# Designing a minibinder for MmcQ from Limosilactobacillus

Target, MmcQ protein: MDKAAILKLVAEKYNTQPEAVFKKYPDYKVLRHQRNRKWYGLLMDVTGDKLGLADQAEHAVLNVKLDPEQVAILQKAAGFLLAYHMNKQYWLSILIDQVSDQQIESLLDQSYRLTE

Binder, starting design (90 residues): MSKEEELKEFIKEMDELMEKFLEIVKENKNASPKEALKILKEYRKEMKKILKSFPGMEEDDYDSFFWEFYQKVFGYYDESYFDEFDKYFN

Predicted complex (target, then binder):
Amino acid sequence: MDKAAILKLVAEKYNTQPEAVFKKYPDYKVLRHQRNRKWYGLLMDVTGDKLGLADQAEHAVLNVKLDPEQVAILQKAAGFLLAYHMNKQYWLSILIDQVSDQQIESLLDQSYRLTE
Amino acid sequence: MSKEEELKEFIKEMDELMEKFLEIVKENKNASPKEALKILKEYRKEMKKILKSFPGMEEDDYDSFFWEFYQKVFGYYDESYFDEFDKYFN
């Protein structure tokens, strides 16, 4: 799943209008609830060296909020990383080109439900 | 106050606090990593003070405001500053 597909999914499923709120990173998109302003996702491009990977390529990264037990399990799995620049107990980074569409959709839904 | 009214007032306080602290960061662009960390710590301290005035709210209700501020500060300091910030917050 690419970034455009994620933005389309959250617009259609959750009526989310992704927000560009960072002047330095205008392509970062915040996914949040309108009522309470809580984030359920953050979509970014990050170079591999900043992610602790052995490359300098840009990676599409989706941060989601999950139950701490699930974060602890998934952070050990392929395609998942310790949360980039967010709390590592409650947030998880997803390399969206390395995780199945079905799993990304499931984790987004869990994050959305956890934060409503 | 209803829970929805309390939430609206809480959000207003959090928005105002973020604006105040973003101005402090703009005024302190030459801060060392440790001085910049103190600004983030003071922001979180002020968020906790505001929370005490809203009995229906919890720390989870301001978490996203903290991360928004945290990421916006990224626009004012070298990325190496976040090594210091992450040690404390993450």

Every structure and every binding outcome here is a computer prediction; nothing was measured in the lab.

## Helix 3, from its acidic start to its far end

**Trial 1**

Q: The starting design is the current lead. What happens with D63E and F74M together, both on the binder's helix 3?

A: The pair is predicted to be advantageous, and both changes are carried forward. D63 forms a salt bridge with the target's K65; E63 keeps it and adds an H-bond to the target's W91. M74 retains what F74 had: a backbone H-bond to K24 and packing against Y25 and H85. The longer acid may help by reaching both partners, but the trial doesn't separate the two changes.

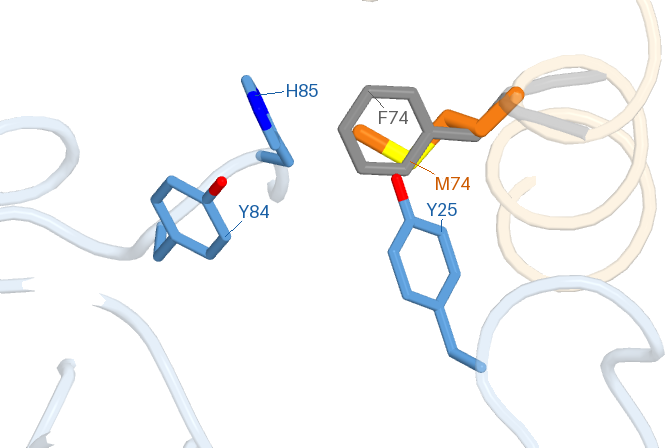
Close-up of F74M, with the old side chain in gray, the new one in orange and the target's Y25, Y84 and H85 in blue. In every panel, a dashed line is a polar contact in that particular model; the text goes by what most predictions agree on, which may be fewer bonds.

**Trial 2**

Q: What do D61N and E68R do, again on helix 3?

A: Together they are predicted to be very damaging, and the current lead stays. In the lead, D61 pairs with the target's K38, while E68 pairs with R32 and packs against W39. The model finds no trustworthy binding arrangement for the variant, so its new contacts can't be read. A likely reason is charge: R68 would put a positive side chain where E68 met a positive R32.

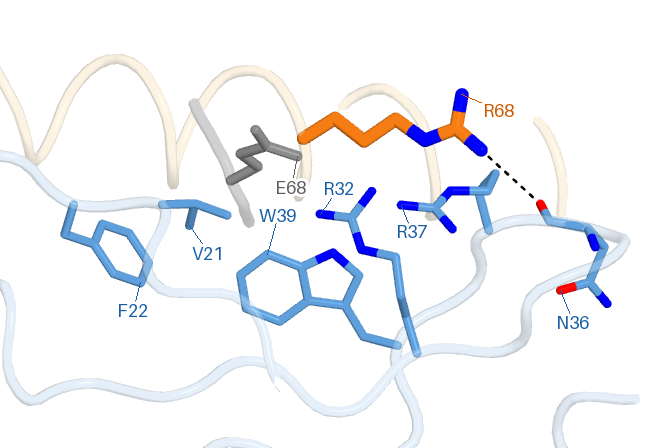
Close-up of E68R, with the target's V21, F22, R32, N36, R37 and W39.

## The middle of helix 3, over F22 and W39

**Trial 3**

Q: How does the lead respond to I11Y on helix 1 and Q71I on helix 3?

A: Predicted binding is essentially unchanged, so neither change is kept. Y11 still packs against the target's N36 and R37 and gains an H-bond to the backbone of N36. Q71 touches F22 and H-bonds to the backbone of H85; I71 gives up that bond but packs against F22, Y25, Y28, W39 and H85. Small contacts disappear elsewhere, including M74 against Y25, so gains and losses may roughly cancel.

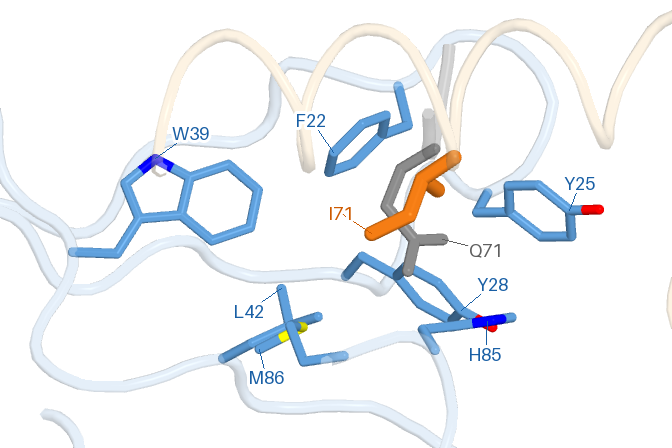
Close-up of Q71I, with the target's F22, Y25, Y28, W39, L42, H85 and M86.

**Trial 4**

Q: What if E68Q on helix 3 is combined with N90F in the C-terminal loop?

A: The pair is far inferior by the score, and the lead stands. E68 supplies the salt bridge to the target's R32; N90 packs against M86 and H-bonds to the backbone of N87. Once more the model settles on no reliable pose, so the replacements' contacts are unknown. Glutamine is close to glutamate in size but has no charge, so losing the R32 salt bridge may contribute. N90F could equally be at fault.

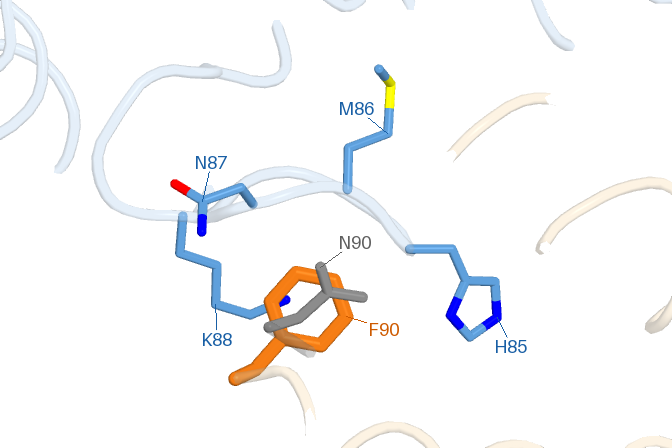
Close-up of N90F, laid onto the earlier design's pose, with the target's H85, M86, N87 and K88.

**Trial 5**

Q: What follows from E68P on helix 3 and F82N on helix 4?

A: The modelled interaction gets much weaker, and both changes are dropped. P68 still packs against the target's W39 but loses the salt bridge to R32. F82 only grazes H85 in the lead, and N82 makes no lasting contact. The whole pose shifts, and the salt bridges from D60 to K38 and from E63 to K65 vanish. Proline fits poorly inside a helix, which may explain the disturbance, though F82N isn't ruled out.

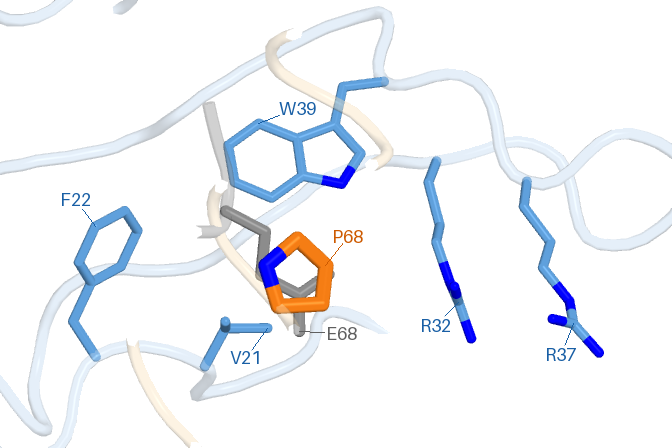
Close-up of E68P, with the target's V21, F22, R32, R37 and W39.

**Trial 6**

Q: What does Q71F do by itself?

A: It is predicted to be helpful, and F71 joins the current lead. Q71 packs against the target's F22 alone and H-bonds to the backbone of H85. F71 gives up that bond but packs against F22, Y28, W39, L42, H85 and M86. This is a single change, so the gain belongs to it. The large aromatic ring probably suits this mostly greasy, aromatic surface better than a polar side chain does.

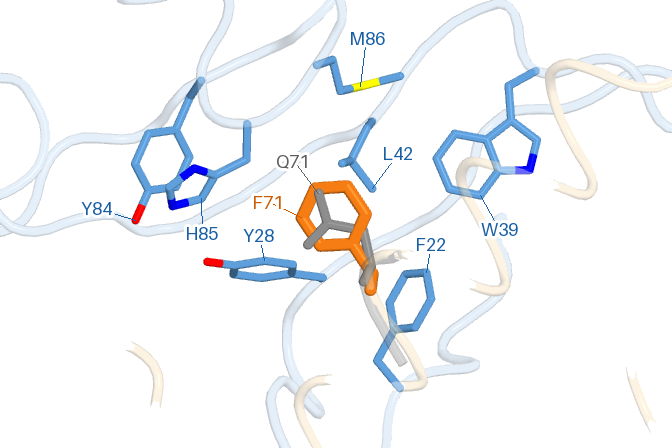
Close-up of Q71F, with the target's F22, Y28, W39, L42, Y84, H85 and M86.

## The acidic start of helix 3, facing K38 and K65

**Trial 7**

Q: How do D60E and S64R fare, one helical turn apart?

A: They are predicted to be severely harmful, and the lead is unchanged. D60 holds salt bridges to the target's K38 and K65; E60 only just reaches K65. S64 packs against K38 and W39 and H-bonds to the backbone of W39. R64 bonds to the backbone of R37 instead, and sits near R32 and R37. Crowding positive charges together is a plausible cost, alongside the lost salt bridges.

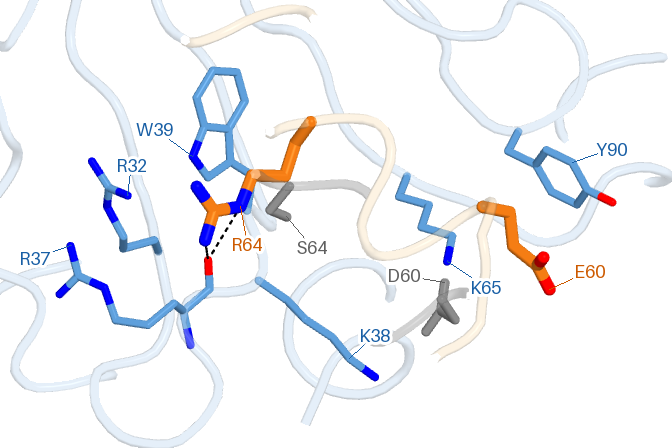
Close-up of S64R and D60E, with the target's R32, R37, K38, W39, K65 and Y90.

**Trial 8**

Q: Do D61Q on helix 3 and Y77R in the following loop alter the prediction?

A: Predicted binding is reduced, so the lead keeps D61 and Y77. D61 has a salt bridge with the target's K38; Q61 packs against K38 and H-bonds to the backbone of N36. R77 keeps the backbone H-bond to K24 that Y77 made. Losing a charge opposite K38 may matter, yet E58 picks up a salt bridge to that same lysine, so the contacts don't fully explain the result.

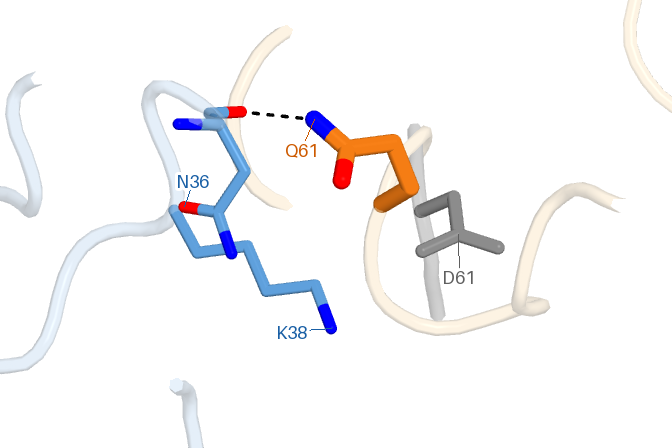
Close-up of D61Q, with the target's N36 and K38.

**Trial 9**

Q: What is the effect of E4L on helix 1 with S64D on helix 3?

A: The pair is predicted to be highly damaging and is set aside. E4 forms a salt bridge with the target's R35, while L4 has no steady partner. D64 keeps the H-bond to the backbone of W39 but no longer packs against K38. Nearby, D60 loses its salt bridges to K38 and K65, and E63 loses its own to K65. An uncharged leucine can't replace E4's salt bridge, but the share owed to each change is unknown.

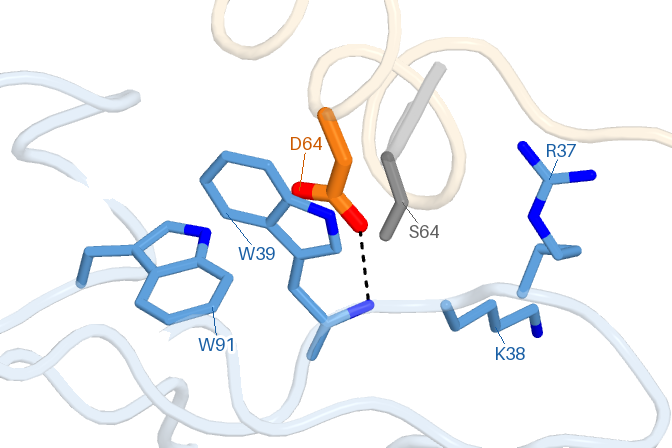
Close-up of S64D, with the target's R37, K38, W39 and W91.

## Position 71 and the C-terminal end

**Trial 10**

Q: Can F71Y on helix 3 and F89Q near the end of helix 4 be accommodated?

A: They are predicted to be tolerated, with no real gain, so the lead remains as it was. Y71 still packs against the target's F22, Y28, L42 and H85, swaps W39 and M86 for M44, and H-bonds to the backbone of Y84. F89 grazes N87; Q89 makes a backbone H-bond to it. Tyrosine keeps the aromatic ring, which probably explains why position 71 accepts it.

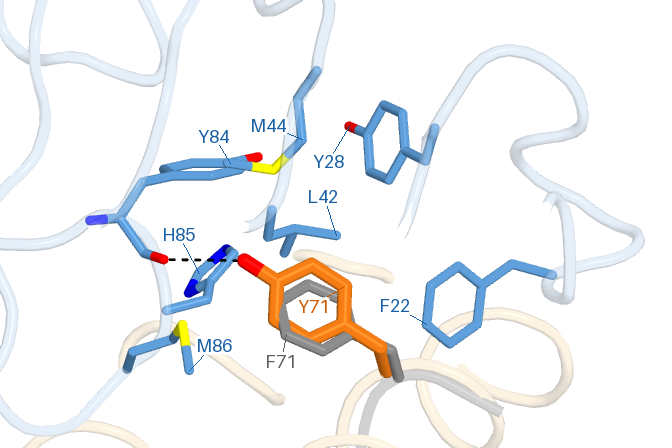
Close-up of F71Y, with the target's F22, Y28, L42, M44, Y84, H85 and M86.

**Trial 11**

Q: What about S64N on helix 3 with N90Q in the C-terminal loop?

A: This pair is inferior by the score, and S64 and N90 stay. N64 packs against the target's R37, K38 and W39, but its H-bond goes to the backbone of R37 rather than W39. N90 H-bonds to the backbones of H85 and N87, whereas Q90 merely skims M86, N87 and K88. The longer glutamine may not fit those bonds as well, though S64N could also be costly.

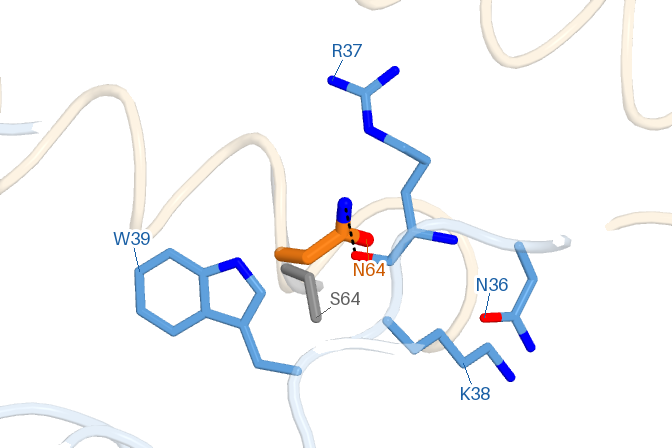
Close-up of S64N, with the target's N36, R37, K38 and W39.

**Trial 12**

Q: And M74D on helix 3 with N90M in the loop?

A: The modelled interaction gets weaker, and neither change is adopted. D74 keeps the backbone H-bond to the target's K24 and the packing on Y25, and adds an H-bond to Y25. M90 packs against H85 and M86 but loses N90's H-bonds to the backbones of H85 and N87. Methionine's side chain is poorly suited to replacing those bonds, a possible cause that the pairing leaves unproven.

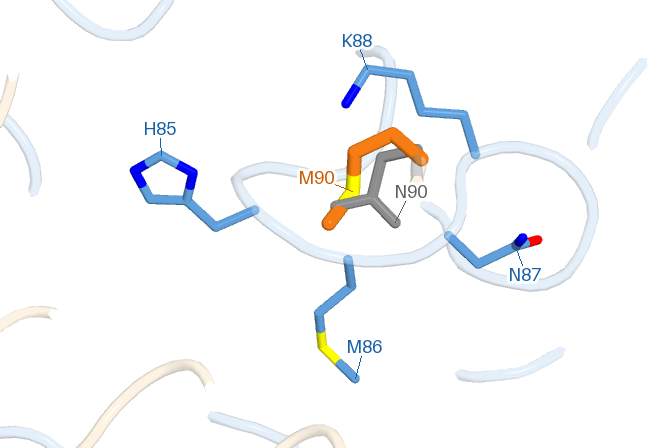
Close-up of N90M, with the target's H85, M86, N87 and K88.

## Helix 1 and the center of helix 3

**Trial 13**

Q: What do K26E on helix 1 and W67N on helix 3 do?

A: Predicted binding is improved, and both changes enter the current lead. Neither K26 nor E26 has a steady target contact. W67 packs against the target's W39, M86 and N87; the smaller N67 keeps W39 and M86. Around them, F71 gains M44 and D86 gains a salt bridge to K88, while two backbone H-bonds to K24 are lost. The contacts don't clearly explain the gain.

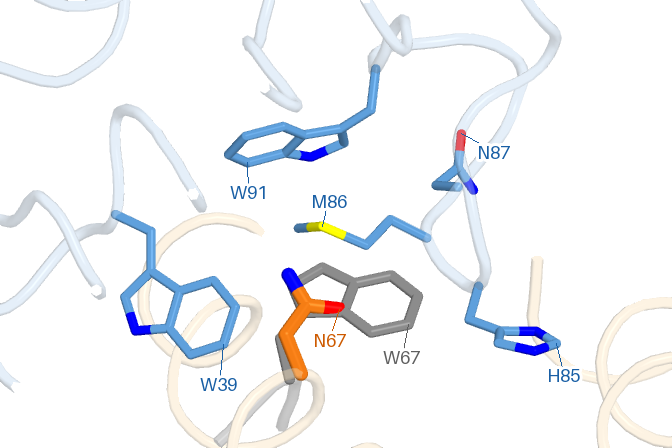
Close-up of W67N, with the target's W39, H85, M86, N87 and W91.

**Trial 14**

Q: How do L7W on helix 1 and F71I on helix 3 compare with this lead?

A: They are predicted to be harmful, so L7 and F71 remain. L7 packs against the target's R35 and N36; W7 touches only N36, and E4's salt bridge to R35 disappears. I71 keeps F22, Y28 and W39 but loses L42, M44, H85 and M86. The smaller, non-aromatic side chain probably covers less of this surface, although L7W may share the blame.

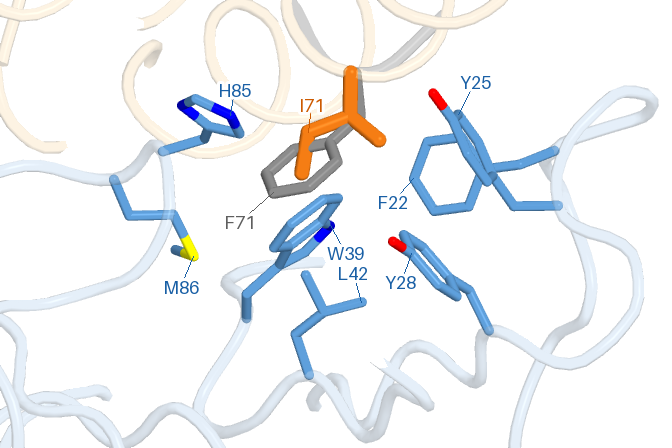
Close-up of F71I, with the target's F22, Y25, Y28, W39, L42, H85 and M86.

**Trial 15**

Q: What does K72P do alone, in the middle of helix 3?

A: It is predicted to be strongly damaging, and K72 is retained. K72 packs against the target's V21 and F22, and P72 keeps only F22. That is a small loss of contact for so large a drop. The likelier cause is proline's poor fit within a helix.

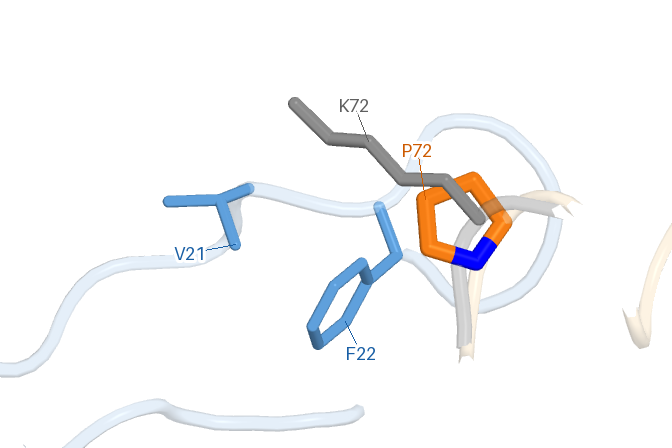
Close-up of K72P, with the target's V21 and F22.

**Trial 16**

Q: What does F71Y do as a lone change in this lead?

A: It is predicted to be harmless: binding comes out about the same, and F71 stays. Y71 packs against the target's F22, Y28, L42, M44 and H85, and H-bonds to the backbone of Y84, but loses W39 and M86. The new polar bond may offset the lost packing.

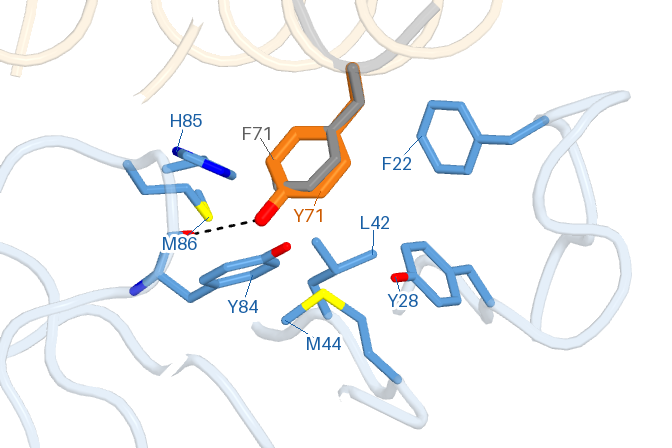
Close-up of F71Y, with the target's F22, Y28, L42, M44, Y84, H85 and M86.

## The final design

The overall best is the lead from trial 13, carrying D63E, F74M, Q71F, K26E and W67N. It is predicted to be far superior to the starting design.

Final design: MSKEEELKEFIKEMDELMEKFLEIVEENKNASPKEALKILKEYRKEMKKILKSFPGMEEDDYESFFNEFYFKVMGYYDESYFDEFDKYFN

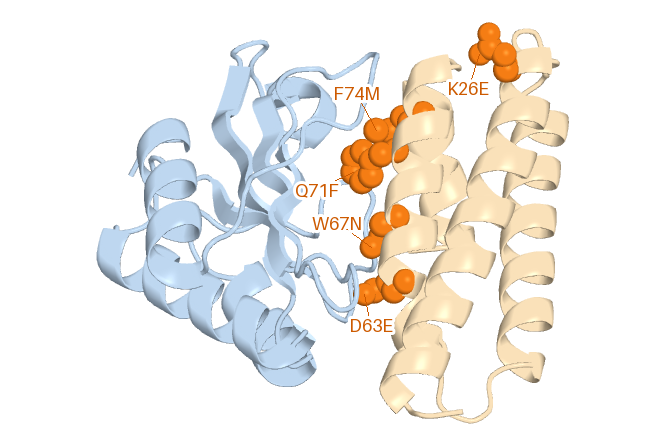
The whole final complex, with the target in pale blue, the binder in pale orange and the side chains that differ from the start as orange spheres.

## What this target wants from a binder

The predictions favor a helix 3 that is acidic at its start and aromatic in its middle. Position 71 gives the clearest lesson: phenylalanine beats glutamine when changed alone, and tyrosine does about as well. Isoleucine never improves on the lead, though it was tried only in pairs.

Near the target's K38 and K65, the predictions favor acids at 60, 61 and 63. Glutamate does well at 63, in a winning pair, but D60E belongs to a losing one. At 68, facing R32, glutamate looks worth keeping: arginine, glutamine and proline all appear in badly losing pairs. Serine at 64 and asparagine at 90 also outlast every replacement tried, again only in pairs.

What to avoid is proline within helix 3, clearest at 72, where it was tested alone, and probably added positive charge near R32 and R37. Asparagine at 67 is favored alongside K26E, but which of the two helps remains open.